Antibody variants against a Burkholderiaceae RNA-binding protein

The target is an RNA-binding protein from Burkholderiaceae: MAELLLINVEEHARDDEVGAFLTRYGFPLFDSIERVPAGIGDPIALLRFSTLSSVALYTLRARIDHMSWRGRSIRAHILPDRKV

The starting antibody Fv, numbered sequentially along each chain (H: for heavy, L: for light, with target residues unprefixed): VH: EVQLVESGGGLVQPGGSLRLSCAASGFSLIGSFINWVRQAPGKGLEWVGEILVLPKSSTTHYAESVKGRFTISRDDSKNSLYLQMNSLKTEDTAVYYCARMEHSALLRYLGYNNEDPWGQGTTVTVSS VL: DIVMTQTPLSLSVTPGQPASISCKSSQSLLDGNDEDLLNWVLQKPGQSPQRLIYEASNRLSGVPDRFSGSGSGTDFTLKISRVEAEDVGVYYCMQQLDLLTFGQGTKLEIK

Here is the predicted structure of the unmutated complex.
Amino acid sequence: MAELLLINVEEHARDDEVGAFLTRYGFPLFDSIERVPAGIGDPIALLRFSTLSSVALYTLRARIDHMSWRGRSIRAHILPDRKV
Amino acid sequence: EVQLVESGGGLVQPGGSLRLSCAASGFSLIGSFINWVRQAPGKGLEWVGEILVLPKSSTTHYAESVKGRFTISRDDSKNSLYLQMNSLKTEDTAVYYCARMEHSALLRYLGYNNEDPWGQGTTVTVSS
Amino acid sequence: DIVMTQTPLSLSVTPGQPASISCKSSQSLLDGNDEDLLNWVLQKPGQSPQRLIYEASNRLSGVPDRFSGSGSGTDFTLKISRVEAEDVGVYYCMQQLDLLTFGQGTKLEIK
């Protein structure tokens, strides 16, 4: 299970729009997404991919990190996949 | 005012268990990276584990030295986290801090309005 | 695990003089977008730690500009251009590339 953290995704973008954006840049469909709206900081989204390792995600992350999407500069981070 | 407060430290024998609490006020734990960090007497800081709190799930990771023995959990009704420590060893003797150490990618967007709040620490002594 | 090695472990400085602390990692801390996931943390006497620098060179809000971070890959430096009495404490480097690990700490004292 690989986990991708997206920061500053436009808050009104629907989950399916986020998925479509990612698939344009080579990501598979995510298995799950959880969104936290802006509060103290920028909004975040955690996406989970059961079909990819974290190694496979590094190349894909580089394609979208710092990208402008819907007027927002997105940061992308891959969380460690070493779960207990 | 954003605040984290640890509690639950004490004296325990090797092999024992202890549960620490980390209560947040002034902000919601949902959407936060919270870290447990410990400091043995006279020693440096050692990372223990992290939790990213999400609306319906959590993502947790642990230092190799505590993996399998320590577990981070949440209680959303109390806006609190717990560190369950089992099979304690004398090497686990330390002051334990909880801290909101946001990932550096998040920090770039938080830096104007945020600090990394740390609690005051709670002391765990593992001794026969 | 990524091992973080600091030098020196102790530093005694006359007020107004510069200070420099080195941090080496056992692996590159670059995350693939040329972002070095290296932080600097200060623990003042009797206080909880506080982060000073993230991504090798970026100061957190409220950190005085006499603190500067530099370096890339495996070699990083924290510099204090003019040490003040309030700067005493223990400085740690901390990597966030693969989980999280601290260096041993460098104790800064005033002569």

All structures and binding outcomes here are computed predictions, not measurements.

What happens with H:P55→Q and L:E35→S? The proline, in CDR-H2, rests against target residues E34 and V36, while the CDR-L1 glutamate grazes R75. Predicted affinity is much lower than for the starting design, which remains the incumbent, or best so far. The mutant cannot be placed reliably, perhaps because proline's rigid ring helps shape its loop.

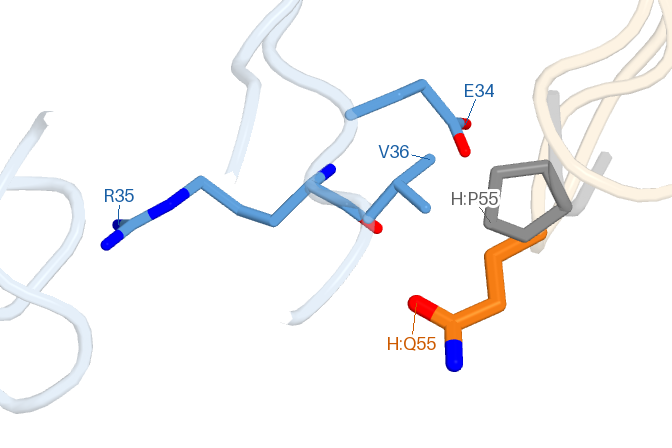
H:P55→Q beside E34, R35 and V36, with the old side chain gray, the new one orange and target residues blue. Only one of the repeated predictions is pictured each time, with dashes for its possible hydrogen bonds; a bond that most other predictions lack is treated as absent in the text.

How about H:P55→R with H:K56→H? Next to the proline, H:K56 makes a backbone hydrogen bond to E34. The calculation strongly disfavors this pair and finds no convincing binding mode. Both mutants lack the proline, hinting that it matters, though neither isolates it.

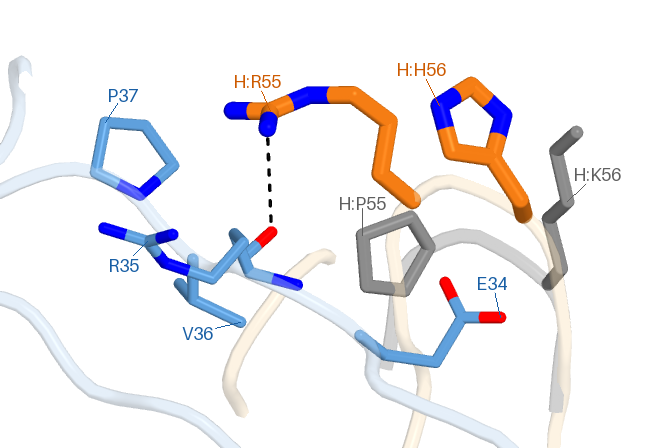
H:P55→R and H:K56→H near E34, R35, V36 and P37.

What do H:S57→R and L:N33→D do? The CDR-H2 serine hydrogen bonds to E34 and R48, and the CDR-L1 asparagine brushes R61. By the model, this mutant is far less likely to bind, and its placement is uncertain. A long, positive arginine may fit poorly so close to R48.

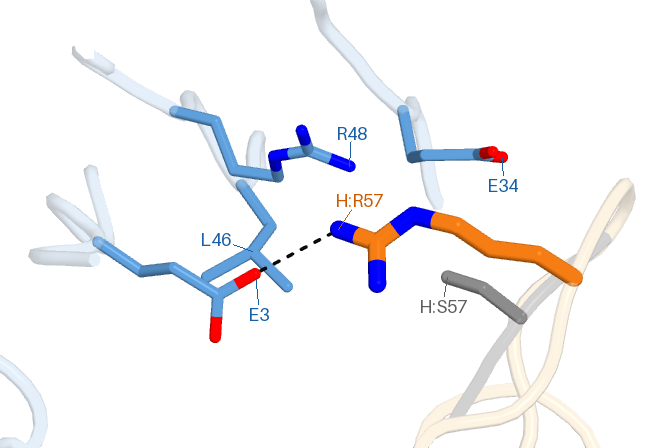
H:S57→R among E3, E34, L46 and R48.

How does H:F33→L fare alongside H:N114→P? The CDR-H1 phenylalanine lies against L79, while the CDR-H3 asparagine just reaches I40. Predicted affinity is lower. There is no dependable structure to inspect, but leucine may cover L79 less well, or proline may distort CDR-H3.

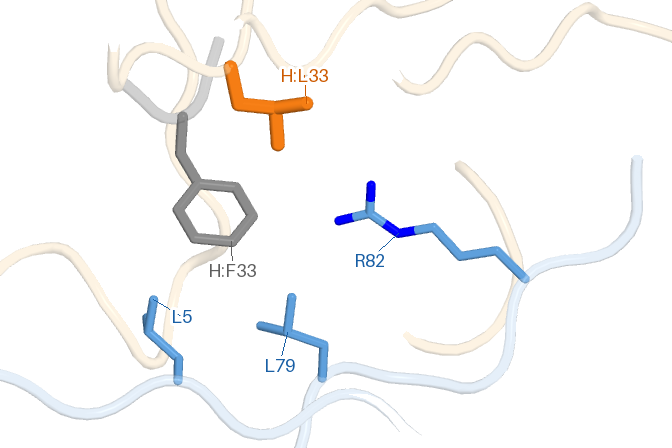
H:F33→L with L5, L79 and R82.

What comes of H:L110→T and L:N33→K? The CDR-H3 leucine sits against G41, and the asparagine has its faint contact with R61. Predicted affinity is higher, so this mutant becomes the incumbent. The threonine only skims I40, and the lysine has no lasting partner. Elsewhere, H:F33 gains packing with L5 and H:P55 loses it with E34. A smaller residue beside the target's loop might let the binder settle differently, but the contacts offer no clear explanation.

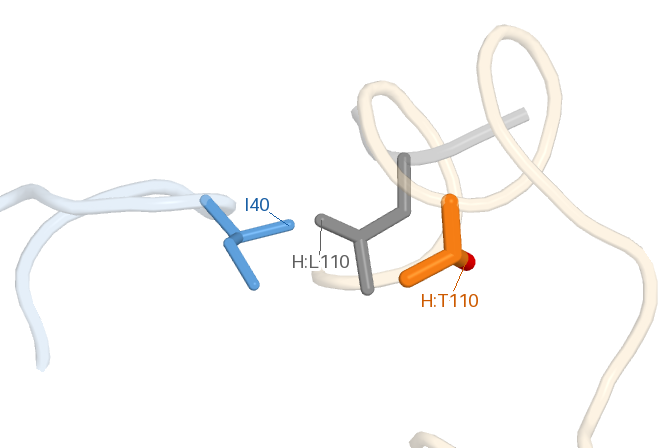
H:L110→T near I40, with the old binder overlaid on the new pose.

Where do H:S57→D and H:Y109→F take this incumbent? The serine still bonds to E34 and R48, and the CDR-H3 tyrosine leans on D42. The calculation disfavors the pair, even though aspartate keeps the backbone bond to E34 and forms a salt bridge with R48. The other hydrogen bond to E34 is gone, and phenylalanine hardly meets D42. A neutral hydroxyl may suit a spot between opposite charges better than either charge does.

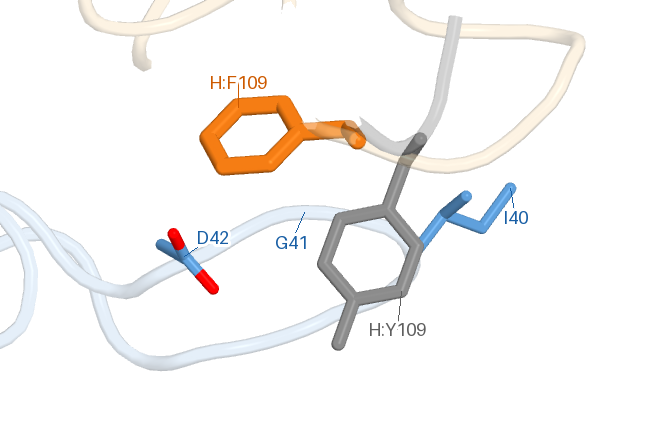
H:Y109→F beside I40, G41 and D42.

What if CDR-H3 takes H:H103→F and H:R108→P? The histidine packs against H77 and hydrogen bonds to it, while the arginine has no consistent contact. The mutant is less likely to bind, by the model. Phenylalanine preserves the packing but loses the hydrogen bond, and new backbone bonds from the loop to G41 and D42 apparently do not compensate. This position may need a polar group, although the proline could also be responsible.

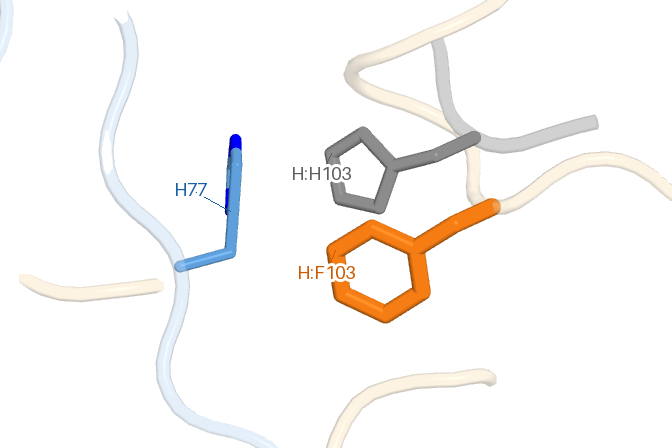
H:H103→F next to H77.

How do H:L52→H and L:D31→P compare? The CDR-H2 leucine lightly contacts L5 and L79, and the CDR-L1 aspartate forms a salt bridge with R61. Predicted affinity is far lower, with no reliable complex emerging. Plausible costs are removing the charge that pairs with R61 and putting a polar ring beside two target leucines.

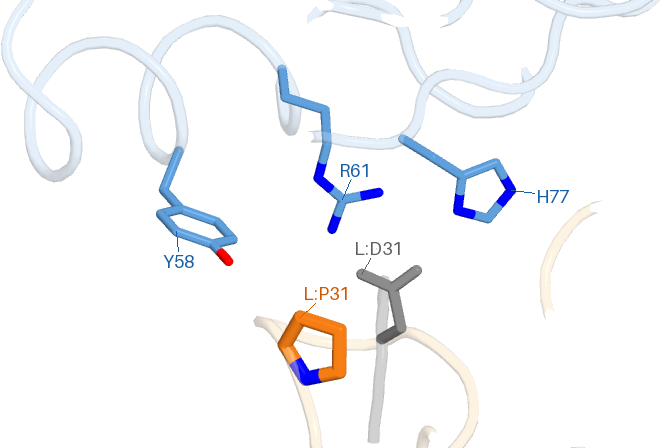
L:D31→P near Y58, R61 and H77.

What is the effect of H:G31→W with H:Y109→T? The CDR-H1 glycine sits just within reach of V36 and I44, and the tyrosine rests on D42. This mutant is heavily disfavored by the calculation, which leaves its position unresolved. Tryptophan may be too large for the space, while threonine gives up the tyrosine's broad surface.

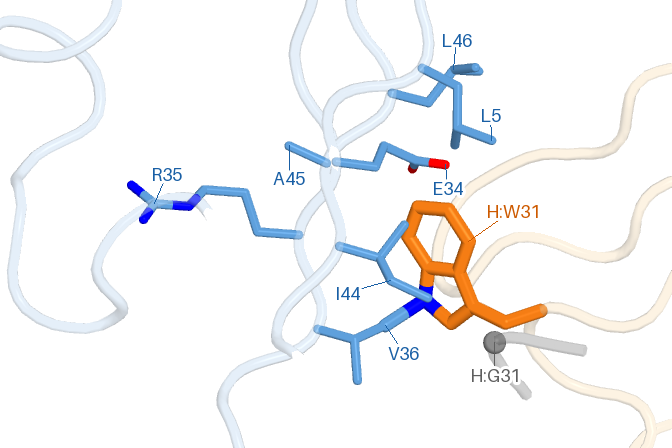
H:G31→W among L5, E34, R35, V36, I44, A45 and L46.

And H:S104→P with L:G32→H? The CDR-H3 serine has no regular partner, and the CDR-L1 glycine grazes R61. Predicted affinity is lower. The histidine packs against Y58 and R61, but the salt bridges from L:D31 to R61 and L:E35 to R75 disappear, as does H:H61's contact with P80. Those losses may outweigh the new packing, or proline may strain CDR-H3.

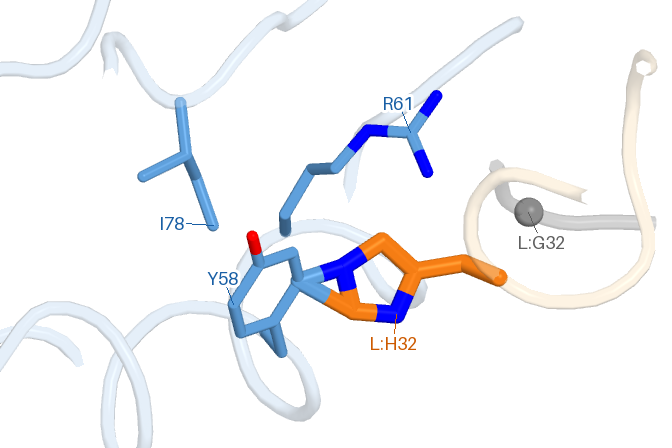
L:G32→H with Y58, R61 and I78, the old binder overlaid on the new pose.

What follows from H:F33→M and L:E35→Y? In the incumbent, the phenylalanine covers L5 and L79. The glutamate, though near the like-charged D65, hydrogen bonds to H66 and pairs with R75. The model rates this mutant less likely to bind. Methionine holds no stable contact and tyrosine only brushes H66 and R75, so both mutations seem to surrender useful interactions, despite a new bond from H:Y109 to R75.

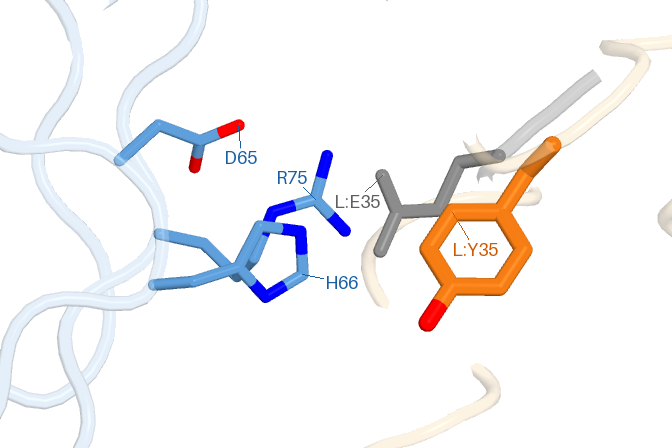
L:E35→Y beside D65, H66 and R75.

What about H:H103→Y with L:K33→N, which restores the starting asparagine? The histidine is bonded to H77, while the lysine has no settled contact. Predicted affinity is much higher, and both mutations pass into a new incumbent. The binder shifts, with the tyrosine lying against L79 and P80 and hydrogen bonding to R82. The asparagine nestles against R61, H77 and I78, bonding to H77 and the I78 backbone. H:E50 gains a salt bridge with R82, H:A105 meets H77 and H:L106 meets L5, while H:F33 leaves L5 and CDR-H2 loses bonds to E3 and R48. Tyrosine's hydroxyl, absent from the phenylalanine tried earlier, may help stabilize this arrangement, but the two mutations cannot be credited separately.

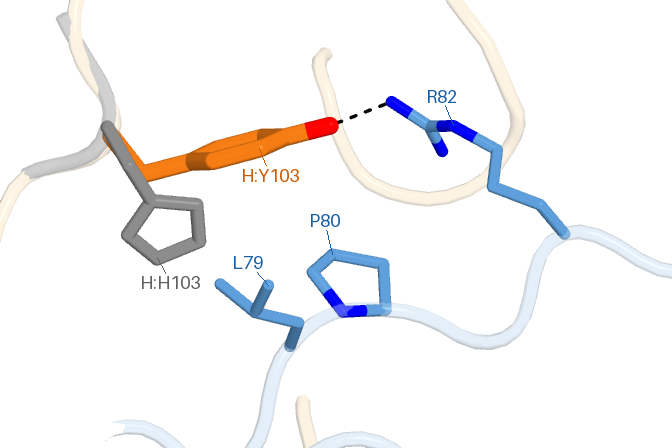
H:H103→Y with L79, P80 and R82, the old binder overlaid on the new pose.

How does this incumbent respond to H:Y112→I and L:D34→Y? The CDR-H3 tyrosine contacts I40, and the CDR-L1 aspartate packs against Y58 and hydrogen bonds to it. Binding becomes far less likely, by the model. Isoleucine still reaches I40, but the new tyrosine finds no steady partner. The binder moves, regaining the bonds to E3 and R48 while losing the H:E50 salt bridge and H:T110's backbone bond with G41. Releasing Y58 is a plausible cause.

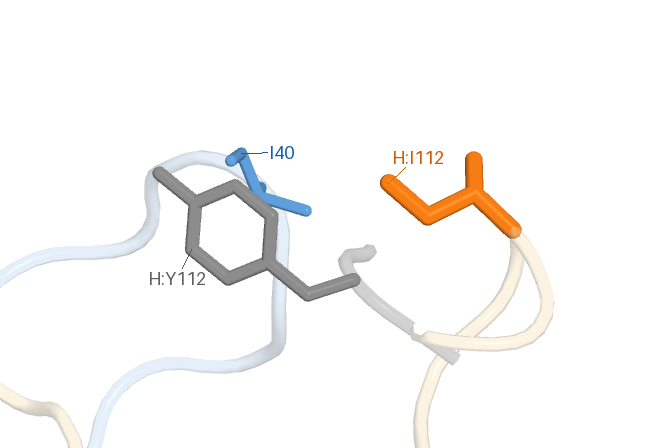
H:Y112→I near I40, with the old binder overlaid on the new pose.

What do H:A105→G and L:L99→V bring? The CDR-H3 alanine sits against H77, and the CDR-L3 leucine against R82. The calculation strongly disfavors this mutant. Glycine scarcely reaches H77, valine trades packing for a backbone hydrogen bond to R82, and H:L106 loses I44. Each mutation removes just one carbon, suggesting that a close fit matters at one or both sites.

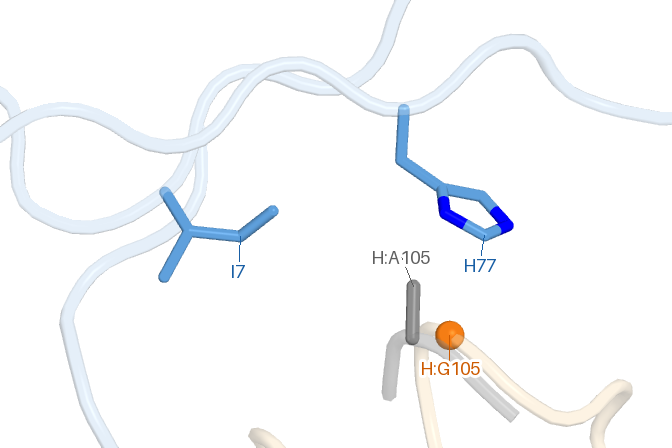
H:A105→G beside I7 and H77.

How does H:S104→G do with L:G32→Y? The serine now grazes H77, and the glycine lightly touches Y58, R61 and I78. Predicted affinity is higher, making this the incumbent. H:G104 has no persistent contact, while the tyrosine spreads over I78 and the helix residues S54, V55 and Y58. That added surface probably helps. Histidine also packed here in a disfavored mutant, but with a different incumbent and partner mutation, so the ring's own contribution is uncertain.

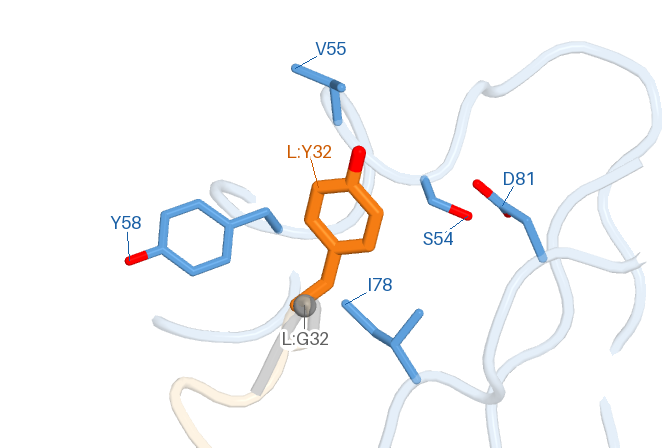
L:G32→Y among S54, V55, Y58, I78 and D81.

This last mutant is the best overall, with much higher predicted affinity than the start and a confidently modelled interface. It carries H:H103→Y, H:S104→G, H:L110→T and L:G32→Y: VH: EVQLVESGGGLVQPGGSLRLSCAASGFSLIGSFINWVRQAPGKGLEWVGEILVLPKSSTTHYAESVKGRFTISRDDSKNSLYLQMNSLKTEDTAVYYCARMEYGALLRYTGYNNEDPWGQGTTVTVSS VL: DIVMTQTPLSLSVTPGQPASISCKSSQSLLDYNDEDLLNWVLQKPGQSPQRLIYEASNRLSGVPDRFSGSGSGTDFTLKISRVEAEDVGVYYCMQQLDLLTFGQGTKLEIK

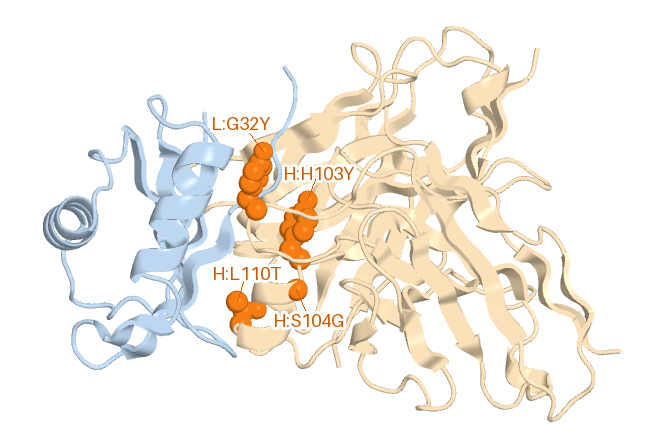
The whole final complex, with the target pale blue, the binder pale orange and side chains that differ from the start as orange spheres.

The predictions favor a binder that grips the target from H77 to R82 with both packing and polar contacts. That means an aromatic ring able to hydrogen bond at H:103, a small methyl side chain at H:105, phenylalanine at H:33 against L79, and an acid at H:50 and leucine at L:99 around R82. Along the neighboring helix, they favor tyrosine at L:32, asparagine at L:33 and aspartate at L:34. Near the E34 to V36 strand, the preference is for proline at H:55 and a small neutral hydroxyl at H:57. Leucine at H:106 and tyrosine at H:109 cover the hydrophobic L5, I7 and I44, while threonine at H:110 pairs its backbone with G41.

Because the mutations come in pairs, each preference is an inference. With that caution, the calculations argue against bulk at H:31, charge at H:57, trimming snug side chains, removing the CDR-L1 acids and adding prolines to the binding loops.